Q: What surface does this antibody Fv cover on its target, the exodeoxyribonuclease 7 small subunit from Leuconostoc?

The target sequence is: MSETKTFEDKLQQLEGIVSELEKGDRPLETALADFQTGVGLVKELQGTLKHAEETLAKVMSDDDKLTDLELTND

The starting design is: VH: EVQLVQSGAEVKKPGESLKISCKGSGYMFTLYPIGWVRQMPGKGLEWMGYILSIFGIIRYSEKFKVQVTISADKSISTAYLQWSSLKASDTAMYYCARGVYGSGYLPTFDVWGQGTLVTVSS VL: DIVMTQTPLSLSVTPGQPASISCRSSQSLEDSDGYNYLHWYLQKPGQSPQLLIYEVSNRFSGVPDRFSGSGSGTDFTLKISRVEAEDVGVYYCMQTIQLPLTFGQGTKVEIK

Predicted starting complex, target first:
């Protein structure tokens, strides 16, 4: 839940940075800072995805009978 | 599981065009660079360039910049390496590889495709 | 371009014995953050390259602990504490401190 929400927020922020860079009307210094911020977000998102994958694998292996509510609400 | 599957081997003549593909699966394709690496027969590895498709960012090794085009189609999780006019010296194995960022801002390559052998002979 | 020079270019090792491969770069691979951006790959015969060690000394997932890396600046070493038959292949160092990304010329490891 919080991982999904955080992931979507960061992805949305990243998409906003891409949109601003595509406009091409920003000072060089600002464009460079936005690019560095964008790569930083990519690094965070890669890490978040890896952690989520590891957590999901553990939950599925530790509980053969996951509650139907948890499965259906996702 | 994370996989990169490349298109099959190609036998071509000088002057012909070619586009080879690298399809990623099992991960969010656009968040990971795809790099292209050449290995000439009996030789070592050479980095050709990479694409980070969420940004539409492409970086080339200067050696390959005018010789090939790197692109991607995000909708089918596929990266491409393309020649407009092949030369016999383009005969090589071509690998794609998935990029991951560690502590820095340039990628290392953690998952590799099986390779595409390109043979160019007259 | 940063030139990566490996020595030796070829190694023939008795099974169970150690092996050591050196990688020297033409420029420092240490950034202002203190990290060294040097990585090691293995290409087994007939296979794609595989990541062994990233950022000098970190073993990639599934890599046996007989592989270890060390070094800083311009001088780096990969060690295999006890070579096994599955370790044969060509080892490459690679740097990611600057573009273009560059590999060493490779070190072929064989079993005697």
């Amino acid at each position: 839940m919080s991982e999904t929400k955080t992931f979507e927020d960061k992805l949305q922020q990243l998409e906003g940075i891409v949109s601003e860079l595509e406009k091409g009307d920003r000072p060089l210094e600002t464009a460079l800072a936005d690019f560095q911020t964008g790569v930083g977000l990519v690094k965070e998102l890669q890490g978040t995805l890896k952690h989520a994958e590891e957590t999901l694998a553990k939950v599925m292996s530790d509980d053969d009978k996951l509650t139907d509510l948890e499965l259906t609400n996702d | 599981e994370v996989q990169l599957v490349q298109s099959g081997a190609e036998v071509k003549k000088p002057g012909e065009s070619l586009k080879i593909s690298c399809k990623g699966s099992g991960y969010m394709f656009t968040l990971y660079p795809i790099g292209w690496v050449r290995q000439m027969p009996g030789k070592g590895l050479e980095w050709m360039g990479y694409i980070l498709s969420i940004f539409g960012i492409i970086r080339y090794s200067e050696k390959f910049k005018v010789q090939v085009t790197i692109s991607a189609d995000k909708s089918i999780s596929t990266a491409y390496l393309q020649w407009s006019s092949l030369k016999a010296s383009d005969t090589a194995m071509y690998y794609c590889a998935r990029g991951v960022y560690g502590s820095g801002y340039l990628p290392t390559f953690d998952v590799w495709g099986q390779g595409t052998l390109v043979t160019v002979s007259s | 371009d940063i030139v990566m020079t490996q020595t030796p270019l070829s190694l023939s090792v008795t099974p169970g014995q150690p092996a050591s491969i050196s990688c020297r770069s033409s420029q420092s691979l240490e950034d202002s953050d203190g990290y060294n951006y040097l990585h090691w790959y293995l290409q087994k015969p007939g296979q794609s390259p595989q990541l062994l060690i990233y950022e000098v000394s970190n073993r990639f997932s599934g890599v046996p602990d007989r592989f270890s890396g060390s070094g800083s600046g311009t001088d780096f070493t990969l060690k295999i504490s006890r070579v096994e038959a599955e370790d044969v292949g060509v080892y490459y160092c690679m740097q990611t401190i600057q573009l273009p990304l560059t590999f060493g010329q490779g070190t072929k490891v064989e079993i005697k």

A: It covers a helical surface where hydrophobic target residues, including L14, F35, V39, V42 and L49, lie beside polar K43 and Q46. The heavy-chain loops make the starting contacts. Numbering runs sequentially along each chain. All structures and binding changes here are computed from modelled interfaces, not measured.

Q: Each trial builds on the best design so far, the template. What happens with heavy-chain F55L?

A: F55, in CDR-H2, rests against target L14, V18, G38 and V39. Leucine improves predicted binding and enters the template. It gives up V18 but keeps the others, while heavy-chain L52 now meets target V42. A smaller, flexible hydrophobic side chain may let the loop settle more comfortably.

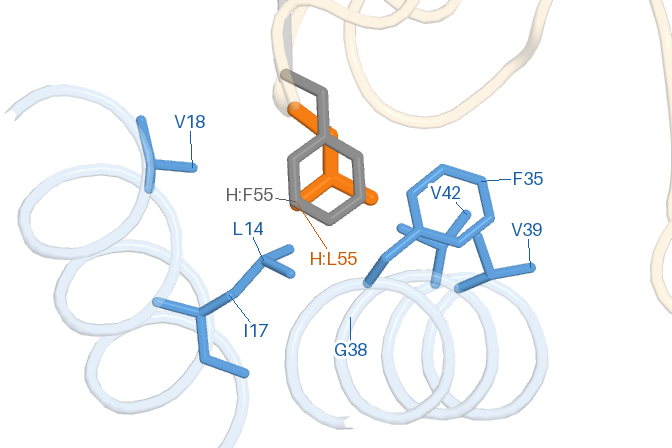
Heavy-chain F55L is shown with the old side chain gray, the new one orange and target residues, including L14, V18 and V39, blue. Each close-up shows one of several predicted models, with close polar atoms joined by dashes; the text follows the consensus of the predictions, so the two can differ.

Q: What about heavy-chain I57D, in the same loop?

A: I57 lies against target F35. Predicted binding is unchanged, so the template stays as it is. Aspartate still touches F35, and heavy-chain Y101 gains packing against target Q46. The F35 contact apparently does not require a hydrophobic partner.

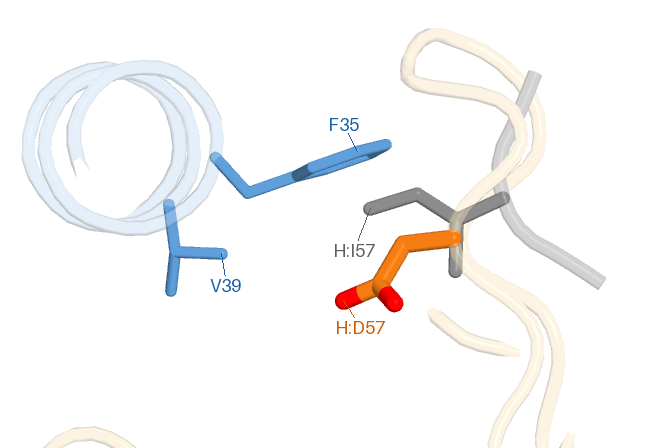
Heavy-chain I57D appears beside target F35 and V39.

Q: And if heavy-chain I57D comes together with Y101F and Y105D?

A: In the template, I57 touches target F35. In CDR-H3, both tyrosines contact target V39 and K43, and Y101 also touches V42 and makes a backbone hydrogen bond with Q46. The combination improves predicted binding, and all three mutations are carried forward.

D57 stays on F35, F101 retains K43 and Q46, and D105 forms a salt bridge with K43. Heavy-chain G99 gains a backbone hydrogen bond to Q46, while heavy-chain L55 leaves target L14. The new charge pair is a plausible cause, but no trial isolates Y105D.

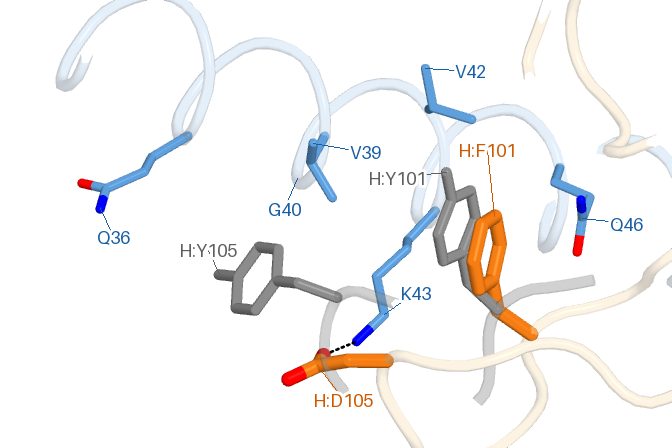
Heavy-chain Y101F and Y105D are drawn with target residues including V39, K43 and Q46.

Q: How does light-chain D31N fare?

A: D31, in CDR-L1, has no consistent contact with the target. The mutation leaves predicted binding unchanged and is not kept. Asparagine finds no partner either, so this charge probably lies too far away to matter.

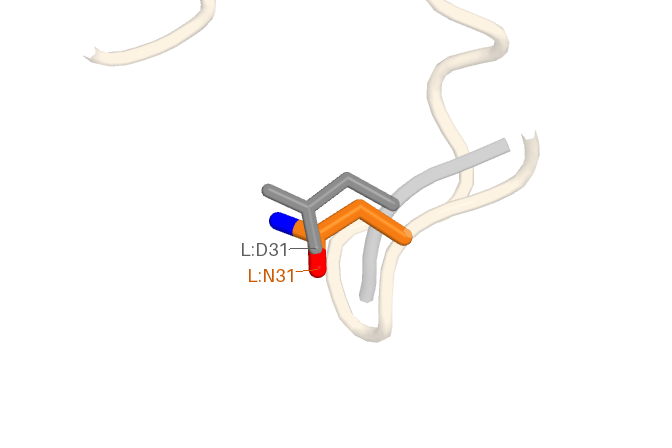
Light-chain D31N is shown with no target residue near enough to draw.

Q: What does heavy-chain T30I do?

A: T30 sits in CDR-H1 without a lasting target contact. Predicted binding is essentially the same, and threonine stays. Isoleucine does not engage the target either, which may explain the result, although nearby heavy-chain M28 picks up target L11.

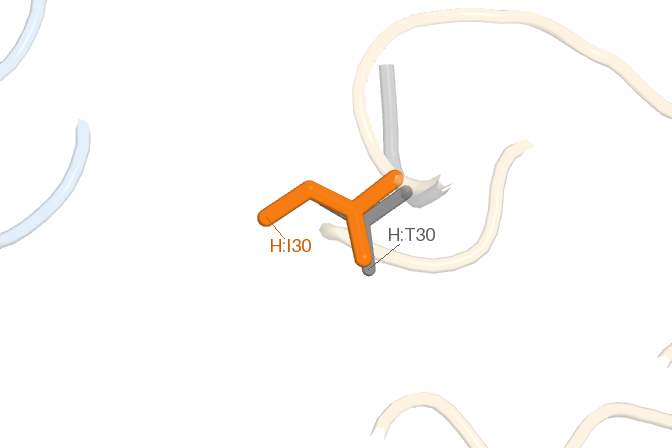
Heavy-chain T30I appears with no target residue in drawing range.

Q: What comes of heavy-chain I54L?

A: I54, in CDR-H2, leans on target L14. Predicted binding is greatly reduced, so the template keeps isoleucine. Leucine touches both L14 and V18, and heavy-chain framework residue K74 gains a salt bridge with target E22, but the bond from heavy-chain G99 to target Q46 disappears. These contacts do not explain so large a drop. Moving the side chain's branch point may disturb how the loop sits.

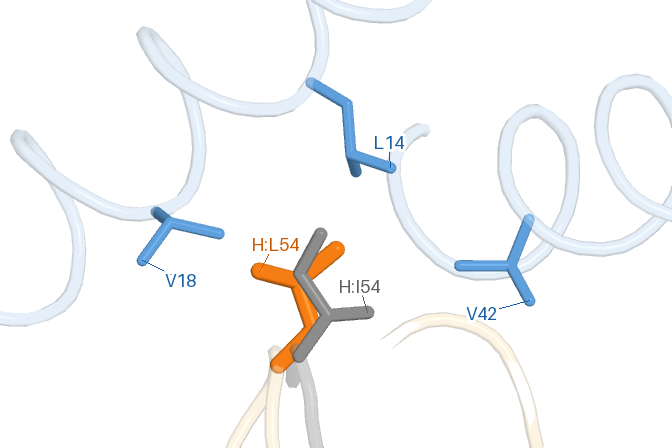
Heavy-chain I54L is shown against target L14, V18 and V42.

Q: Suppose heavy-chain F101Y puts the tyrosine back?

A: F101 contacts target K43 and has a backbone hydrogen bond with Q46. The reversal leaves predicted binding unchanged, and phenylalanine remains. Tyrosine preserves those interactions and adds a backbone hydrogen bond with target K50. Either ring seems to serve, suggesting that Y101F was not the main source of the earlier combined gain.

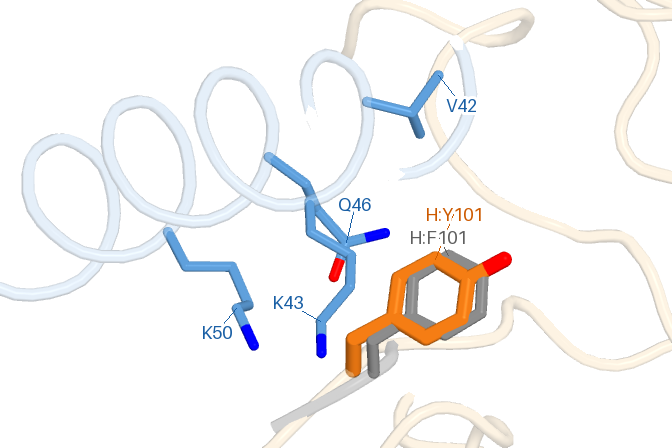
Heavy-chain F101Y is drawn near target V42, K43, Q46 and K50.

Q: And its neighbour, with heavy-chain V100T?

A: V100 rests on target Q46. There is no appreciable change in predicted binding, so valine stays. Threonine touches Q46 and also K50, while heavy-chain G99 loses its bond to Q46. The similar shapes of valine and threonine probably make the swap tolerable.

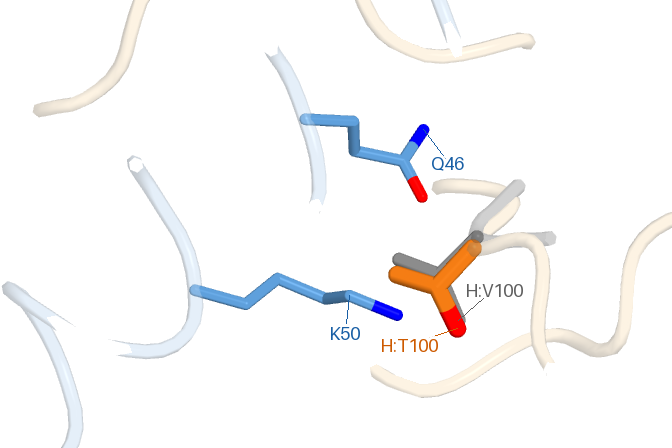
Heavy-chain V100T appears with target Q46 and K50.

Q: How does heavy-chain Y32I turn out?

A: Y32, in CDR-H1, lies against target Q46 and L49. Predicted binding is sharply reduced, and the mutation is dropped. The variant cannot be placed reliably on the target, so its contacts are unknown. A short, branched side chain may be unable to replace the broad ring and its hydroxyl.

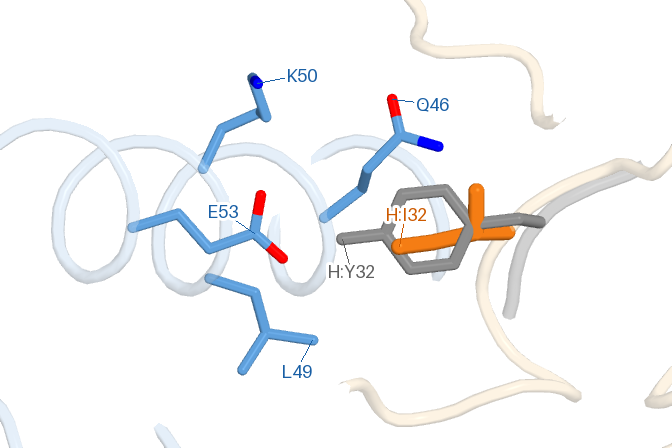
Heavy-chain Y32I is shown with target Q46, L49, K50 and E53.

Q: What is the effect of heavy-chain R98H?

A: R98, at the base of CDR-H3, forms a salt bridge with target E53. Histidine reduces predicted binding, so arginine is retained. H98 makes no stable target contact, and the bond from heavy-chain G99 to target Q46 is lost too. Shorter and mostly uncharged, histidine is probably a poor partner for that glutamate.

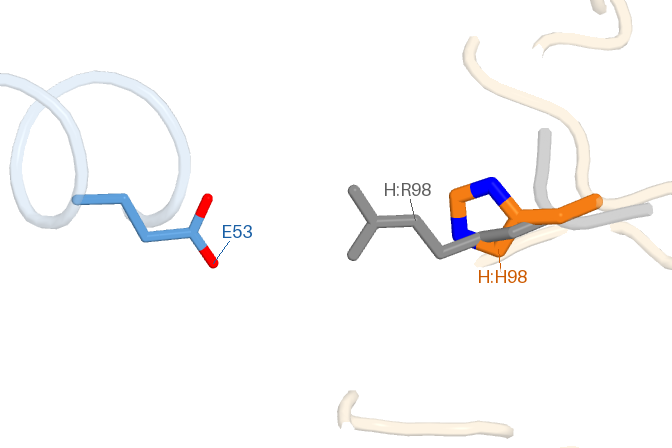
Heavy-chain R98H is drawn beside target E53.

Q: What about heavy-chain Y32W, L55N and R98N together?

A: Y32 touches target Q46 and L49, L55 covers G38 and V39, and R98 pairs with E53. With all three replaced, predicted binding is greatly reduced, and the template stands. The modelled arrangement is too uncertain to give new contacts. A bulkier ring, a polar group on a hydrophobic patch and a lost charge could each contribute, but their effects cannot be separated.

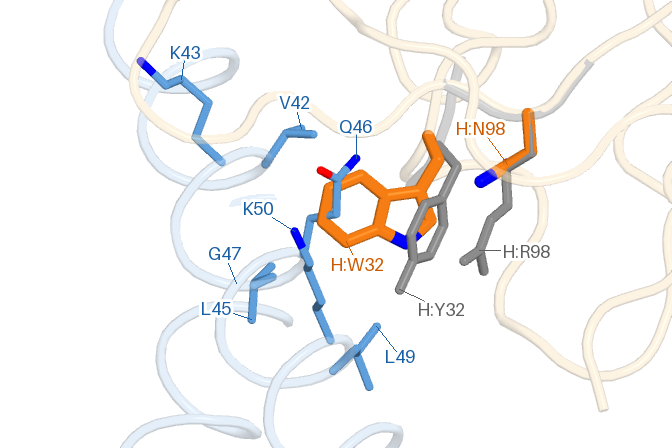
Heavy-chain Y32W and R98N are shown near target Q46, L49 and K50, with the variant laid onto the template's pose.

Q: Where does heavy-chain L31F lead?

A: L31, in CDR-H1, touches target L45 and makes a backbone hydrogen bond with Q46. Predicted binding is reduced, so leucine stays. Phenylalanine keeps those interactions and also reaches target L11 and L49, so the contacts alone do not account for the loss. The ring may crowd a space better suited to leucine.

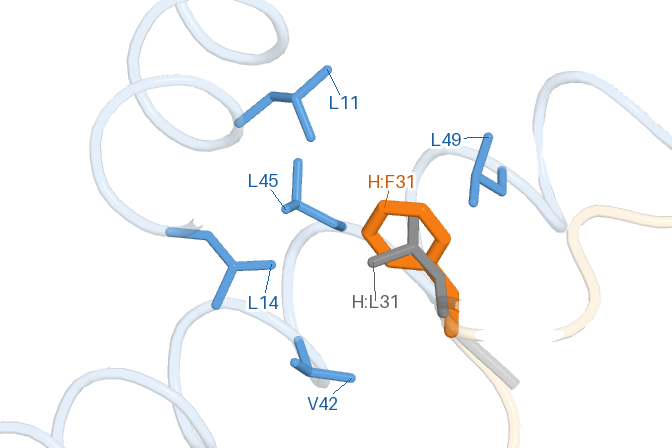
Heavy-chain L31F appears among target L11, L14, V42, L45 and L49.

Q: What happens with heavy-chain L55V?

A: L55 sits over target G38 and V39. Valine reduces predicted binding and is not adopted. It keeps G38 but trades V39 for F35, while heavy-chain L31 gains target V42. Since leucine outperforms both phenylalanine and valine, it may offer enough reach to fill the hollow over the glycine without a ring's bulk.

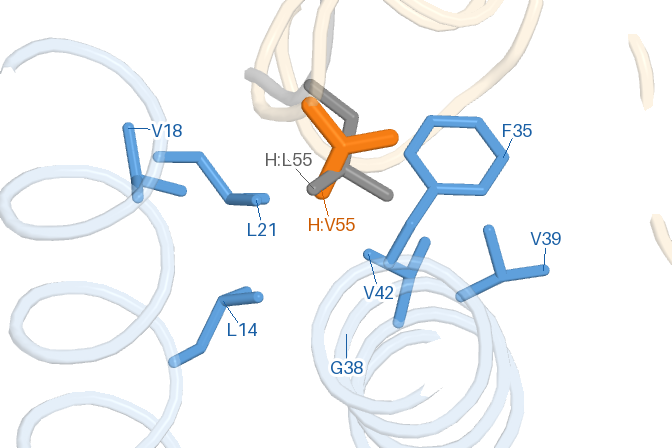
Heavy-chain L55V is shown with target residues including F35, G38 and V39.

Q: How about light-chain F60E?

A: F60, in CDR-L2, has no persistent target contact. Predicted binding is improved, and the mutation joins the template. Glutamate forms a salt bridge with target K50, the likely reason, as it supplies a charge that phenylalanine lacks. Elsewhere, heavy-chain K74 pairs with target E22, and heavy-chain D110 comes near the like charge of target E53.

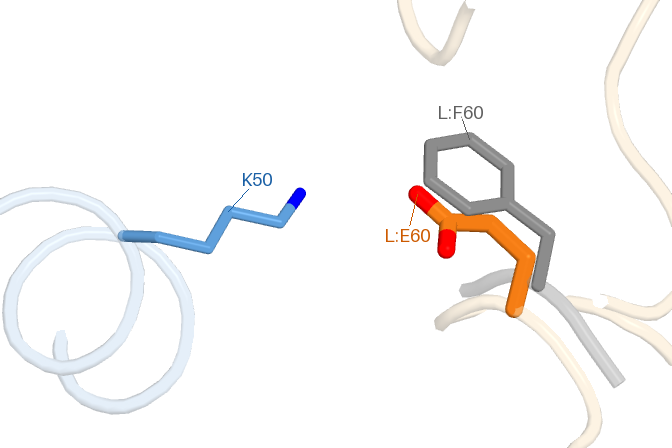
Light-chain F60E is drawn beside target K50.

Q: And heavy-chain I54V?

A: I54 still rests on target L14. With valine, predicted binding is unchanged, so the template is kept. The L14 contact survives, while the bridge from heavy-chain K74 to target E22 goes at no evident cost. Valine and isoleucine both branch next to the backbone, unlike leucine, which suggests that this shape matters here.

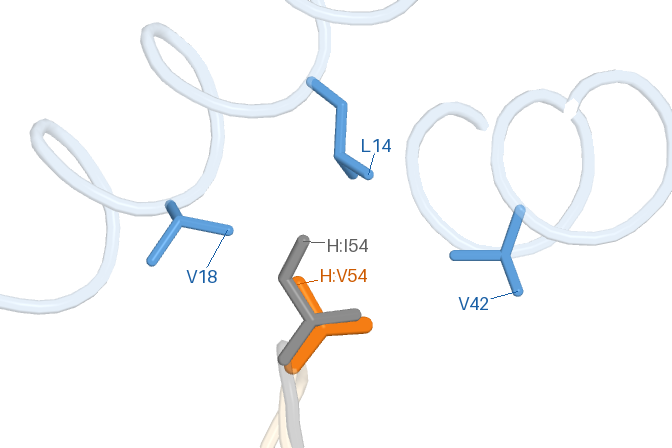
Heavy-chain I54V appears against target L14, V18 and V42.

Q: Which design is best overall?

A: It carries heavy-chain F55L, I57D, Y101F and Y105D with light-chain F60E. Its predicted binding is greatly improved over the start, and its interface is modelled with confidence.

Its sequence is: VH: EVQLVQSGAEVKKPGESLKISCKGSGYMFTLYPIGWVRQMPGKGLEWMGYILSILGDIRYSEKFKVQVTISADKSISTAYLQWSSLKASDTAMYYCARGVFGSGDLPTFDVWGQGTLVTVSS VL: DIVMTQTPLSLSVTPGQPASISCRSSQSLEDSDGYNYLHWYLQKPGQSPQLLIYEVSNRESGVPDRFSGSGSGTDFTLKISRVEAEDVGVYYCMQTIQLPLTFGQGTKVEIK

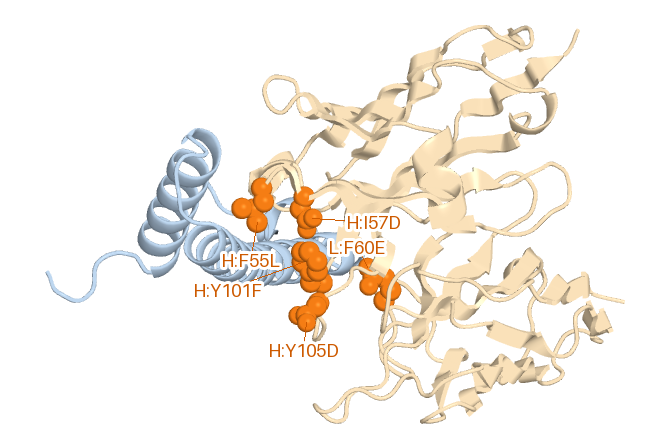
The whole final complex is shown with the target pale blue, the binder pale orange and side chains that differ from the start as orange spheres.

Q: So what does this target want from a binder?

A: On the hydrophobic surface, the predictions favor aliphatic side chains of particular shapes: leucine at heavy-chain 31 against target L45, isoleucine or valine at 54 against L14, and leucine at 55 over G38 and V39. They favor tyrosine at heavy-chain 32, which in the final model lies on target Q46 and L49 and hydrogen-bonds to E53. Heavy-chain 101 accepts phenylalanine or tyrosine and, like 31, holds Q46 through a backbone hydrogen bond.

Around that core, they favor complementary charges: heavy-chain R98 for target E53, light-chain E60 for target K50 and, less certainly, heavy-chain D105 for target K43. In the heavy chain, they disfavor phenylalanine at 31 or 55, valine at 55, leucine at 54, isoleucine at 32 and histidine at 98. Matching shape and charge appears to matter more than touching additional target residues.